# Substitutions in a minibinder against a Paenibacillus LytR/AlgR family regulator

The target was a LytR/AlgR family response regulator transcription factor from Paenibacillus.

Target sequence: MLKIYLLDCDEDHMRRMKDIFGHMPETQVVGCSSNPKIALNEVEALKPDAVFLDIELEGISGLDMSDIIRAKCAAEIVFVTASRHYALHAFEKQAVDYILKPLTADRLLRTIGLLDKRSSLPESRLL

Starting binder sequence: SSIDEIIVSLLAALEKQYKMGASDEEMKKVLKKFFESNGLDVKDKDIKEIIKEFKEAIRAIESGSSSSSSSSKSEEANEKLFSFIEEVLEKAAN

Here is the predicted structure of the unmutated complex.
């Protein structure tokens, strides 16, 4: 069971993501927010396996936000964004995936497969 | 768009190969396979230029890694790379 946290300022896309994840029994959305400051506190408390976040957040870039999240917890980072401009920056920051909006079930299945592979390698996690 | 998704997927594959220490020839083989699997006929000279532009973009990002955000130089290099690949894909589709 992968614990997922969602951070996105787009209310309609947040609803879309929750619906898609709700049809995937291998995942559980443990929290969500449109506010980066609230999200940091909740991620630290909930300790999700992955954070799915937009790059275009209010008050902070999702790229910078991912650095702050990684400083506080071991969650994997997946970007879900309308912007094509930051794909290489995301991969340089060791994001698991970079998803162009709108999120679809088929696209998410590929990302979940990547997250499962990382969770099934306990030797890399013990370091 | 579907073109943007192809570009993002291509860049993910190149970045993976680059981190593994792949040579230019190895990256060229990956791109050839990628384009073939997408039904695109891309000329070798364009593949070589994509690899050159990719290396410029990733080096700009790496040199700016001391900050927590992208620099304007790395953003310019990334957009130049995206625009070139987009142009190549549009030619190959026609």
């Amino acid at each position: 069971m992968l614990k997922i946290y969602l951070l996105d300022c787009d209310e309609d896309h947040m609803r879309r993501m929750k619906d898609i994840f709700g049809h995937m029994p291998e995942t559980q959305v443990v929290g969500c927010s449109s506010n980066p400051k609230i999200a940091l506190n909740e991620v630290e408390a909930l300790k999700p396996d992955a954070v799915f976040l937009d790059i275009e957040l209010e008050g902070i870039s999702g790229l910078d936000m991912s650095d702050i999240i990684r400083a506080k917890c071991a969650a994997e980072i997946v970007f879900v964004t309308a912007s094509r401009h930051y794909a290489l920056h995301a991969f340089e920051k060791q994001a698991v995936d970079y998803i162009l909006k709108p999120l679809t079930a088929d696209r998410l299945l590929r990302t979940i497969g990547l997250l499962d592979k990382r969770s099934s390698l306990p030797e890399s996690r013990l370091l | 768009s579907s073109i943007d998704e192809i570009i993002v997927s291509l860049l993910a594959a190149l970045e993976k190969q680059y981190k593994m220490g792949a040579s230019d020839e190895e990256m060229k083989k990956v791109l050839k396979k990628f384009f073939e699997s997408n039904g695109l006929d891309v000329k070798d000279k364009d593949i070589k230029e994509i690899i050159k532009e990719f290396k410029e973009a990733i080096r700009a990002i790496e040199s700016g890694s001391s900050s927590s955000s992208s620099s304007s130089k790395s953003e310019e290099a990334n957009e130049k790379l995206f625009s070139f690949i987009e142009e190549v894909l549009e030619k190959a589709a026609n």

All structures and binding effects described here were predicted by computation, and none was measured at the bench.

Candidate 1. Binding was modelled for E86R, which hurt it relative to the starting design, the first template. In binder helix 4, E86 had formed a salt bridge with target R84. Arginine put a positive charge beside that positive side chain, so repulsion was a likely cause. Binder D4 also lost its bridge to R84, and binder S70 came off target H89. The template was kept.

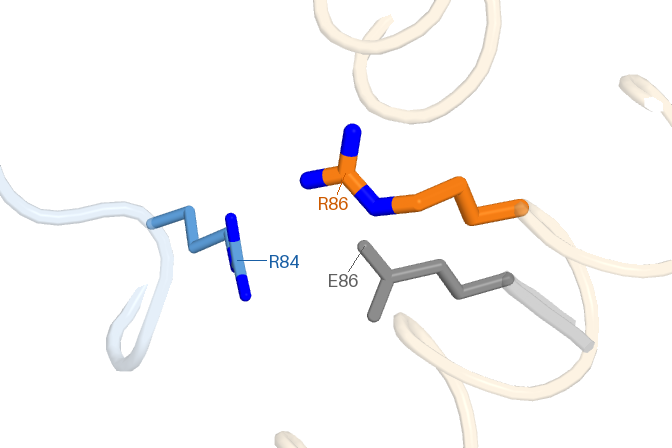
E86R beside target R84, with the old side chain in gray, the new one in orange and the target in blue. In every panel, a dashed line is a polar contact in that particular model; the text counts only contacts that most of the models share.

Candidate 2. E62H appeared to improve predicted binding. The glutamate in binder helix 3 had no stable partner on the target, whereas histidine hydrogen-bonded to target E92. Offering that carboxylate a donor in place of another acid probably helped. Elsewhere, binder S9 gained a hydrogen bond to target R110 and binder E15 settled against E92, while binder S70 left target H89. This became the template.

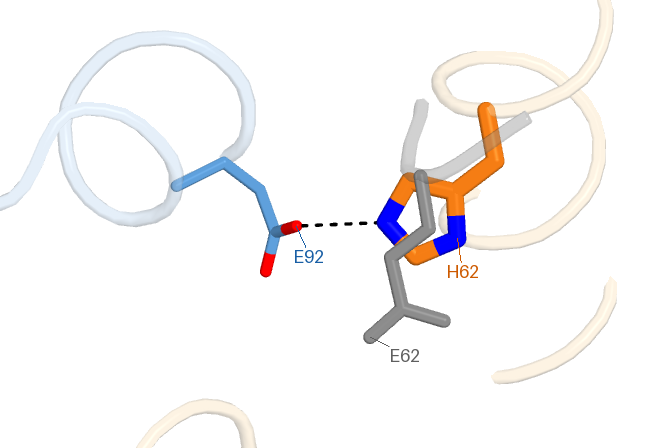
E62H shown with target E92.

Candidate 3. Here's what S83N did to this binder: it left predicted affinity about the same. Serine and asparagine at this helix 4 position both hydrogen-bonded to target R84, so one small polar group seemed to stand in for the other. Nearby changes were mixed, with binder I61 gaining contact with target E92 and binder E79 losing its salt bridge to R84. The substitution was not adopted.

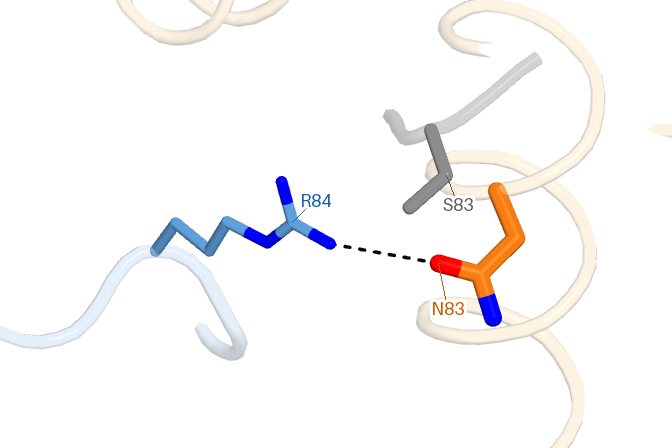
S83N shown with target R84.

Candidate 4. Under I58T/L81V, computed affinity went down. I58 in binder helix 3 had rested against target E92, and the smaller, more polar threonine made no lasting contact. Position 81 in helix 4 only grazed target L88 as either residue. Binder V8 also lost its packing with target F91. Looser packing plausibly explained the decline, though neither substitution was tested alone. The template stayed.

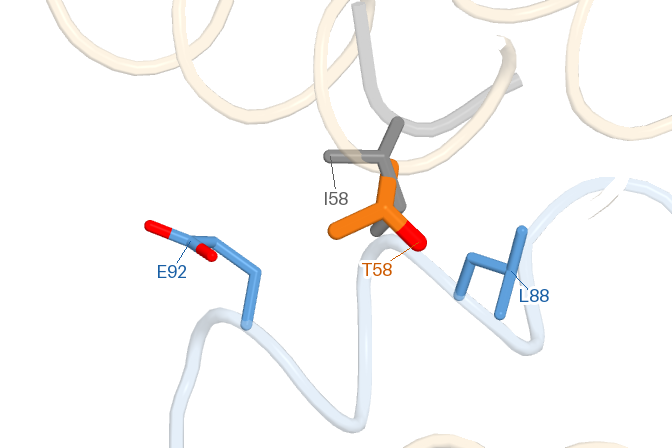
I58T shown with target L88 and E92.

Candidate 5. The predicted grip of the D4F/S69R/F82W variant loosened. In binder helix 1, phenylalanine at position 4 lay against target R84, Y98 and L100 but gave up the aspartate's salt bridge to R84. In helix 4, W82 kept the contact with R84 and added target A87, while position 69 engaged nothing consistently before or after. The added aromatic surface brought no net benefit, but the loss could not be assigned to one substitution. None was kept.

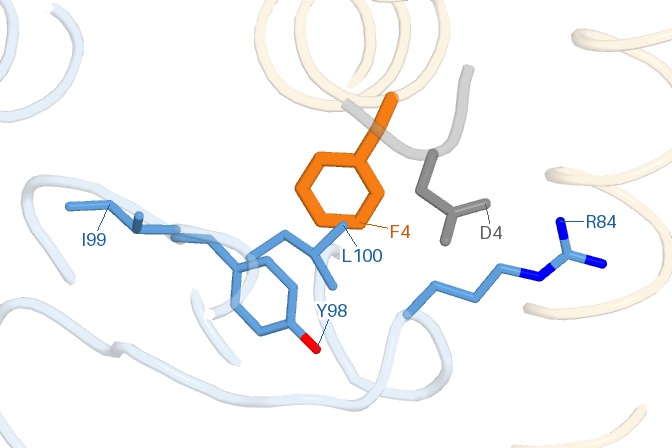
D4F shown with target R84, Y98, I99 and L100.

Candidate 6. With S70G, the modelled hold on the target was essentially unchanged. In this template, S70 of binder helix 4 had no persistent target contact, and glycine had none either. There was probably little at the interface to lose by removing the side chain. Serine was retained.

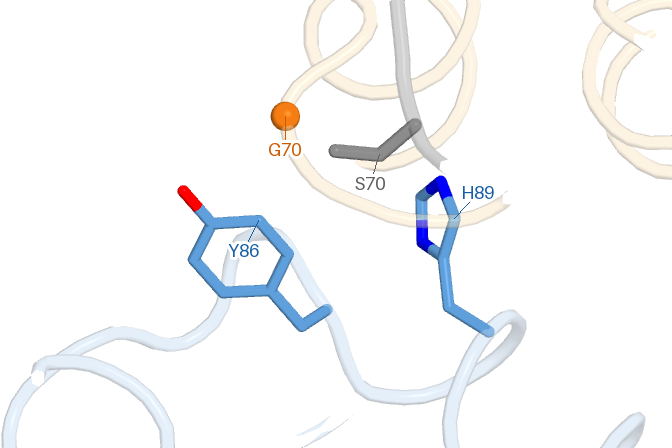
S70G shown with target Y86 and H89.

Candidate 7. Binding was computed for E15Q/A57N, which neither helped nor hurt appreciably. E15 in binder helix 1 had touched target F91 and E92, placing two negative charges close together. Glutamine hydrogen-bonded to E92 instead and lay against target L88 and F91, while N57 in helix 3 met L88 more fully than alanine had. However, binder E5 lost its salt bridges to target R107 and R110, which may have offset those gains. The template did not change.

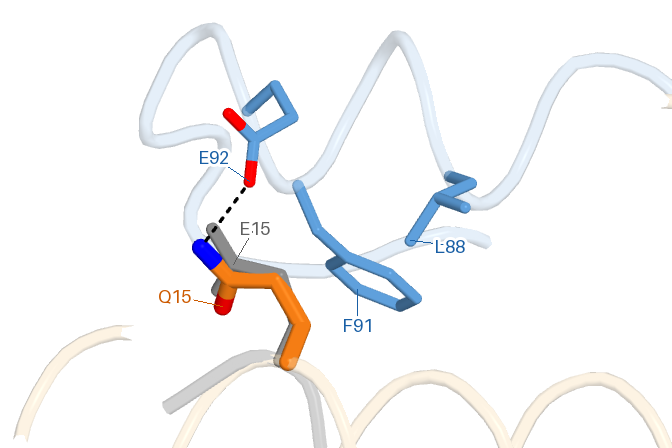
E15Q shown with target L88, F91 and E92.

Candidate 8. A57F/E86Q appeared to impair predicted binding severely. Alanine in binder helix 3 had only brushed target L88, and phenylalanine pressed against both L88 and H89. In helix 4, Q86 reduced the salt bridge with target R84 to a hydrogen bond, and in helix 1, E5 lost its bridges to target R107 and R110. Taken with E86R, this suggested that position 86 needed its negative charge, although the bulky F57 may have contributed. Both were discarded.

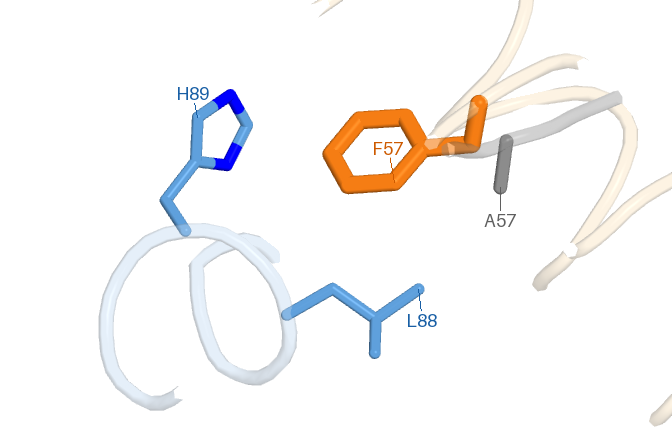
A57F shown with target L88 and H89.

Candidate 9. Here's what D4P/E5Q did: it kept expected affinity roughly level. Near the start of binder helix 1, P4 lost the salt bridge to target R84 and scarcely reached target L100. Q5 preserved the hydrogen bond to the L100 backbone but traded salt bridges with target R107 and R110 for a hydrogen bond to R107. These charges therefore seemed dispensable here, a reason for caution in blaming earlier results on their lost bridges. The template was retained.

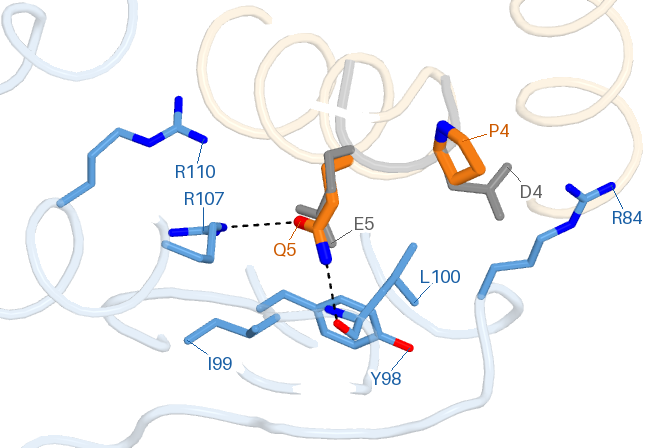
E5Q and D4P shown with target R84, Y98, I99, L100, R107 and R110.

Candidate 10. Under K19I, predicted affinity fell. K19 in binder helix 1 had only skimmed target F91, E92 and Q94, and isoleucine had no regular contact at all. Binder E15 also came away from E92, and binder E5 lost its bridge to target R107. A long, positive side chain may have suited the surroundings of acidic E92 better, but such faint direct contacts did not fully explain the drop. Lysine stayed.

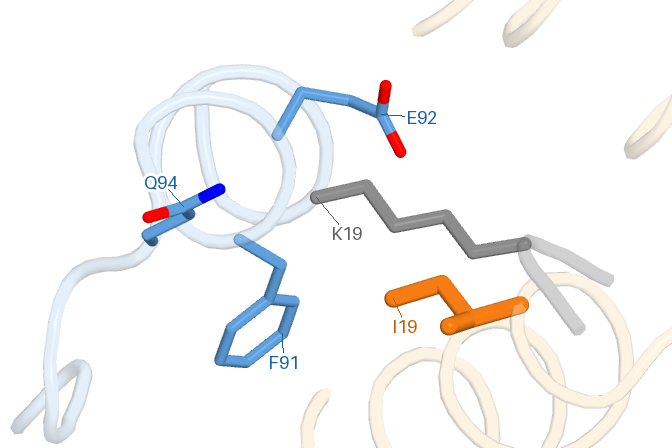
K19I shown with target F91, E92 and Q94.

Candidate 11. The modelled grip of the E15Q/E79F variant tightened. Binder Q15 remained on target F91 and replaced the like-charge pairing with target E92 by a hydrogen bond. In helix 4, F79 gave up a salt bridge to target R84 but packed against it as well as target H85. Along the same helix, S69, S70 and N78 gained contacts with target L63, H89 and Y86, respectively. E15Q had brought no net gain alongside A57N, so its partner seemed to matter, but neither substitution was isolated. The pair joined E62H in the template.

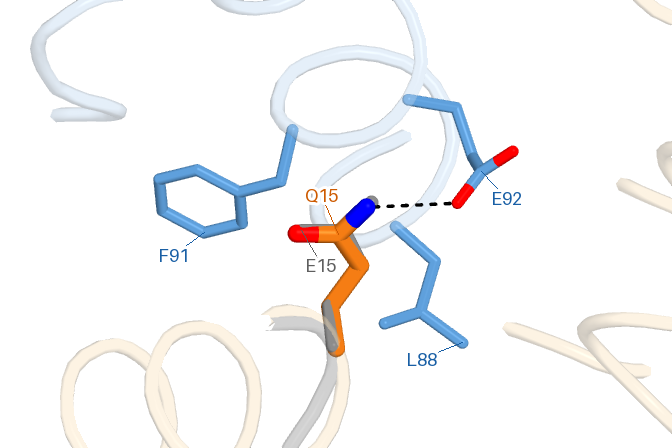
E15Q shown with target L88, F91 and E92.

Candidate 12. With I58Y/F79Q/I85M, the predicted hold loosened greatly. I58 in binder helix 3 had fitted against target L88 and E92, which the larger tyrosine hardly met. In helix 4, Q79 kept contact with target H85 but lost R84, and position 85 had no steady partner as either residue. Binder K19 gained a salt bridge to E92, while binder F82 left target L100. Poorer packing at 58, 79 or both was a reasonable explanation. The template stood.

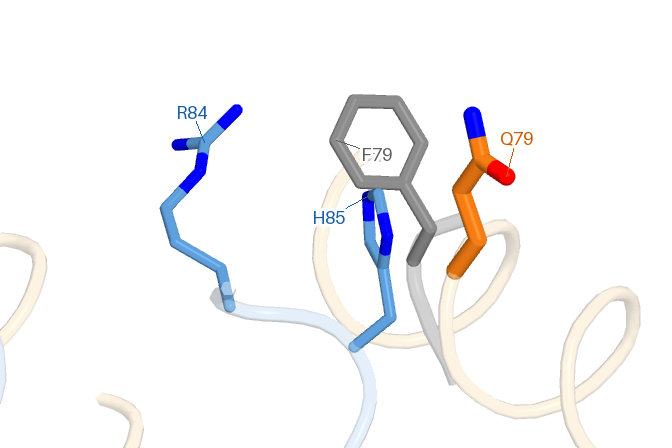
F79Q shown with target R84 and H85.

Candidate 13. Binding was predicted for Q15T/K19R, which weakened it. In binder helix 1, the shorter threonine still lay against target F91 but no longer hydrogen-bonded to target E92. Arginine made fuller contact with target Q94 than lysine had. Binder L11, E75 and N78 also lost packing with target L88, H85 and Y86, respectively. These losses may have outweighed the gain at Q94, and the candidate was set aside.

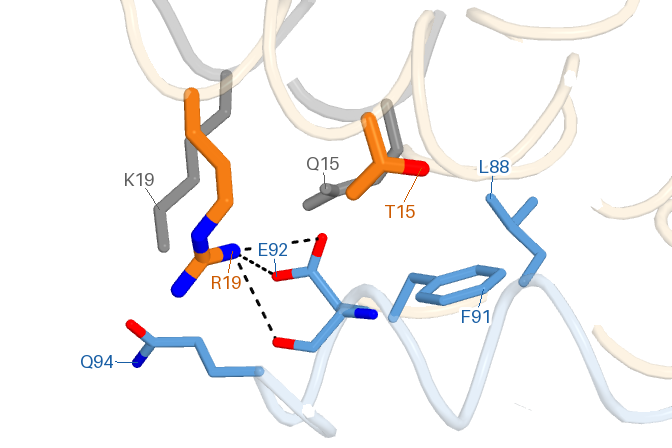
Q15T and K19R shown with target L88, F91, E92 and Q94.

Candidate 14. Q15T/K19R/F82L appeared to improve computed binding. Binder T15 again kept target F91 and lost the bond to target E92, but R19 now hydrogen-bonded to the E92 backbone as well as touching target Q94. In helix 4, F82 had covered target R84 and L100, whereas leucine sat against target H85. Binder D4, I7 and V8 gained packing on R84, although binder E5 lost contacts with target R107 and R110. Only F82L distinguished this from candidate 13, so it made the difference in this background, perhaps by leaving helix 1 room to approach R84. All three entered the template.

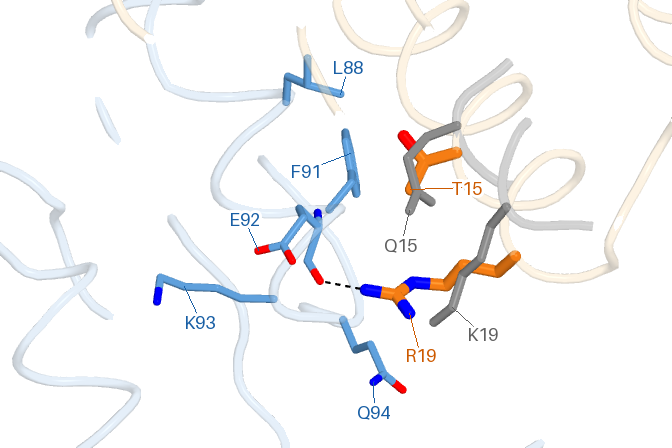
Q15T and K19R shown with target L88, F91, E92, K93 and Q94.

Candidate 15. Here's what R19I/F54R did to the binder: it lowered predicted affinity. I19 in helix 1 still touched target Q94, but its side chain could not hydrogen-bond to the backbone of target E92. R54 in helix 3 kept the contact with target L88 and added a salt bridge to E92, while binder I61 came off E92. The result echoed K19I, though placing a charge beside hydrophobic L88 could also have been costly. Neither was carried forward.

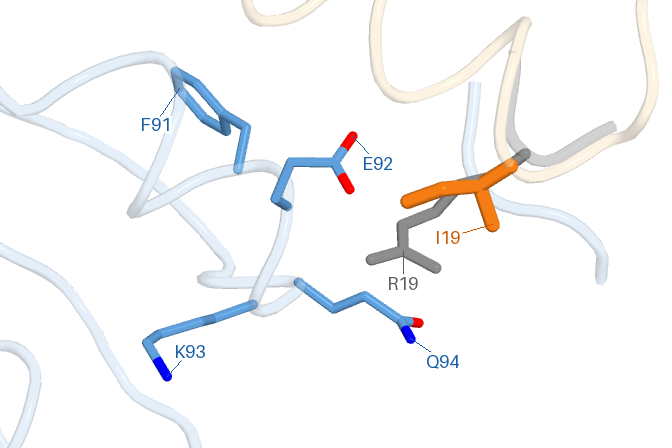
R19I shown with target F91, E92, K93 and Q94.

Candidate 16. Under S70G, now made on the updated template, expected affinity held steady. Neither serine nor glycine at this helix 4 position engaged the target consistently. As in candidate 6, the side chain seemed to contribute little, and the template kept serine.

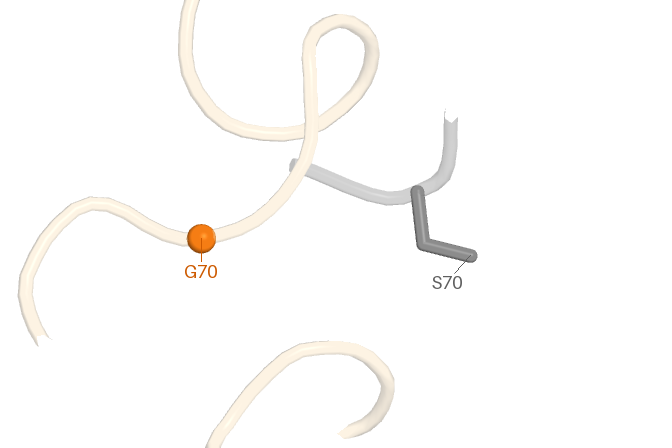
S70G with the old binder laid onto the new pose and no target residue near enough to draw.

Candidate 17. The computed grip of the V8Q variant loosened sharply. V8 in binder helix 1 had nestled among target R84, A87, F91, Y98 and L100, and glutamine retained only Y98. Binder D4 and I7 lost their packing on R84 too. A longer, polar side chain probably fitted this largely hydrophobic patch poorly, since burying an amide without hydrogen-bond partners is costly. Valine stayed.

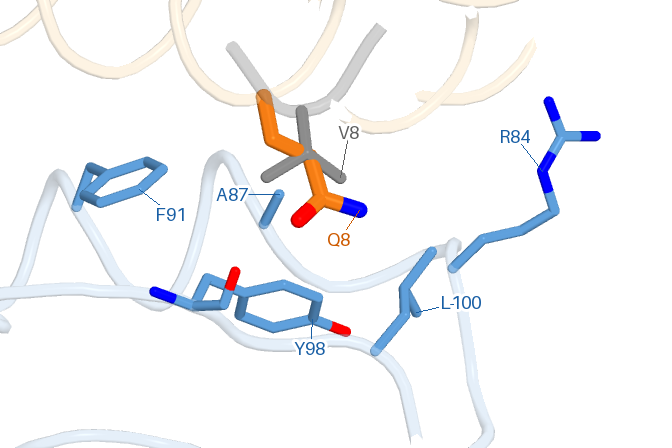
V8Q shown with target R84, A87, F91, Y98 and L100.

Candidate 18. With I58L, the predicted hold was about the same. Leucine in binder helix 3 lay against target L88 and E92 just as isoleucine had. An aliphatic side chain of equal size seemed able to preserve the packing that threonine and tyrosine had lost. The template kept isoleucine.

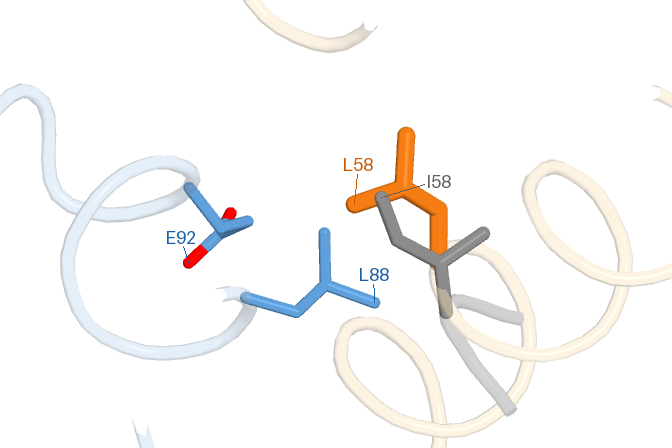
I58L shown with target L88 and E92.

Candidate 19. Binding was modelled for H62R, which made little difference either way. Arginine in binder helix 3 stayed against target E92 and turned the histidine's hydrogen bond into a salt bridge. Meanwhile, binder R19 lost its bond to the E92 backbone and binder I61 lost its packing there, possibly cancelling any benefit. Histidine was retained.

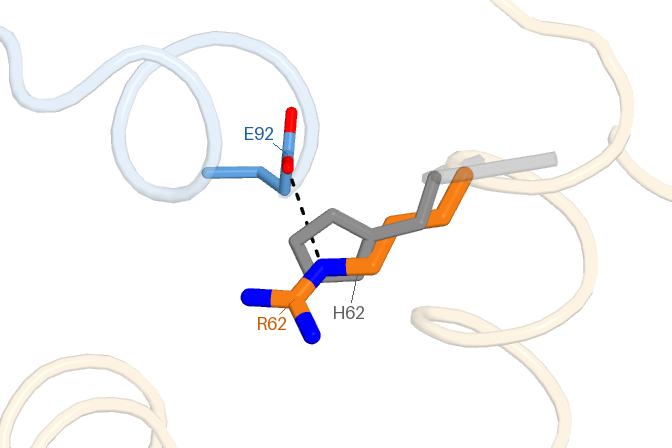
H62R shown with target E92.

The best design overall was candidate 14, which carried E15T/K19R/E62H/E79F/F82L relative to the start. It was predicted to bind far better than the starting design, and its interface was modelled with confidence.

Final binder sequence: SSIDEIIVSLLAALTKQYRMGASDEEMKKVLKKFFESNGLDVKDKDIKEIIKEFKEAIRAIHSGSSSSSSSSKSEEANFKLLSFIEEVLEKAAN

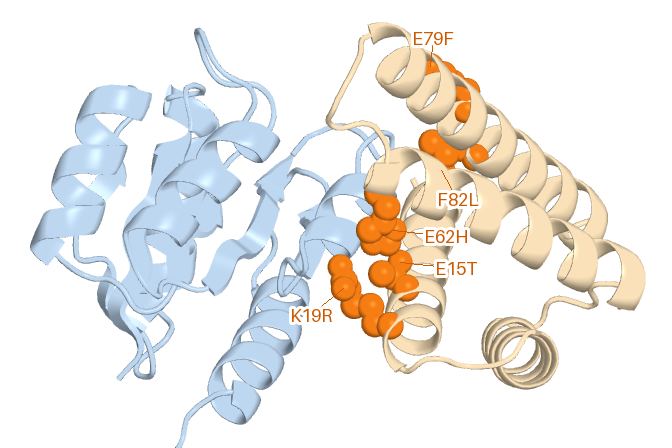
The whole final complex, with the target in pale blue, the binder in pale orange and side chains that differ from the start as orange spheres.

Against this target, the predictions favored compact hydrophobic packing bordered by well-matched polar groups. The clearest preference was for a small nonpolar residue at binder position 8, where valine met target R84, A87, F91, Y98 and L100. Binder A12 and T15 also covered F91, while binder F54, I58 and I61 surrounded target L88, with isoleucine or leucine serving equally at 58. Leucine was preferred to phenylalanine at binder position 82, at least alongside T15 and R19. Binder F79 arrived in a favorable pair but had no steady contact in the final model, so its role remained uncertain.

Among the polar contacts, the predictions favored an acid at binder position 86 facing target R84. Around target E92 they favored hydrogen-bond donors, namely histidine or arginine at binder position 62 and a long basic residue at 19. They argued against glutamine at 8, a positive charge at 86 and isoleucine at 19. Less directly, because other substitutions came along, they also disfavored threonine or tyrosine at 58 and added aromatic bulk at 4, 57 or 82.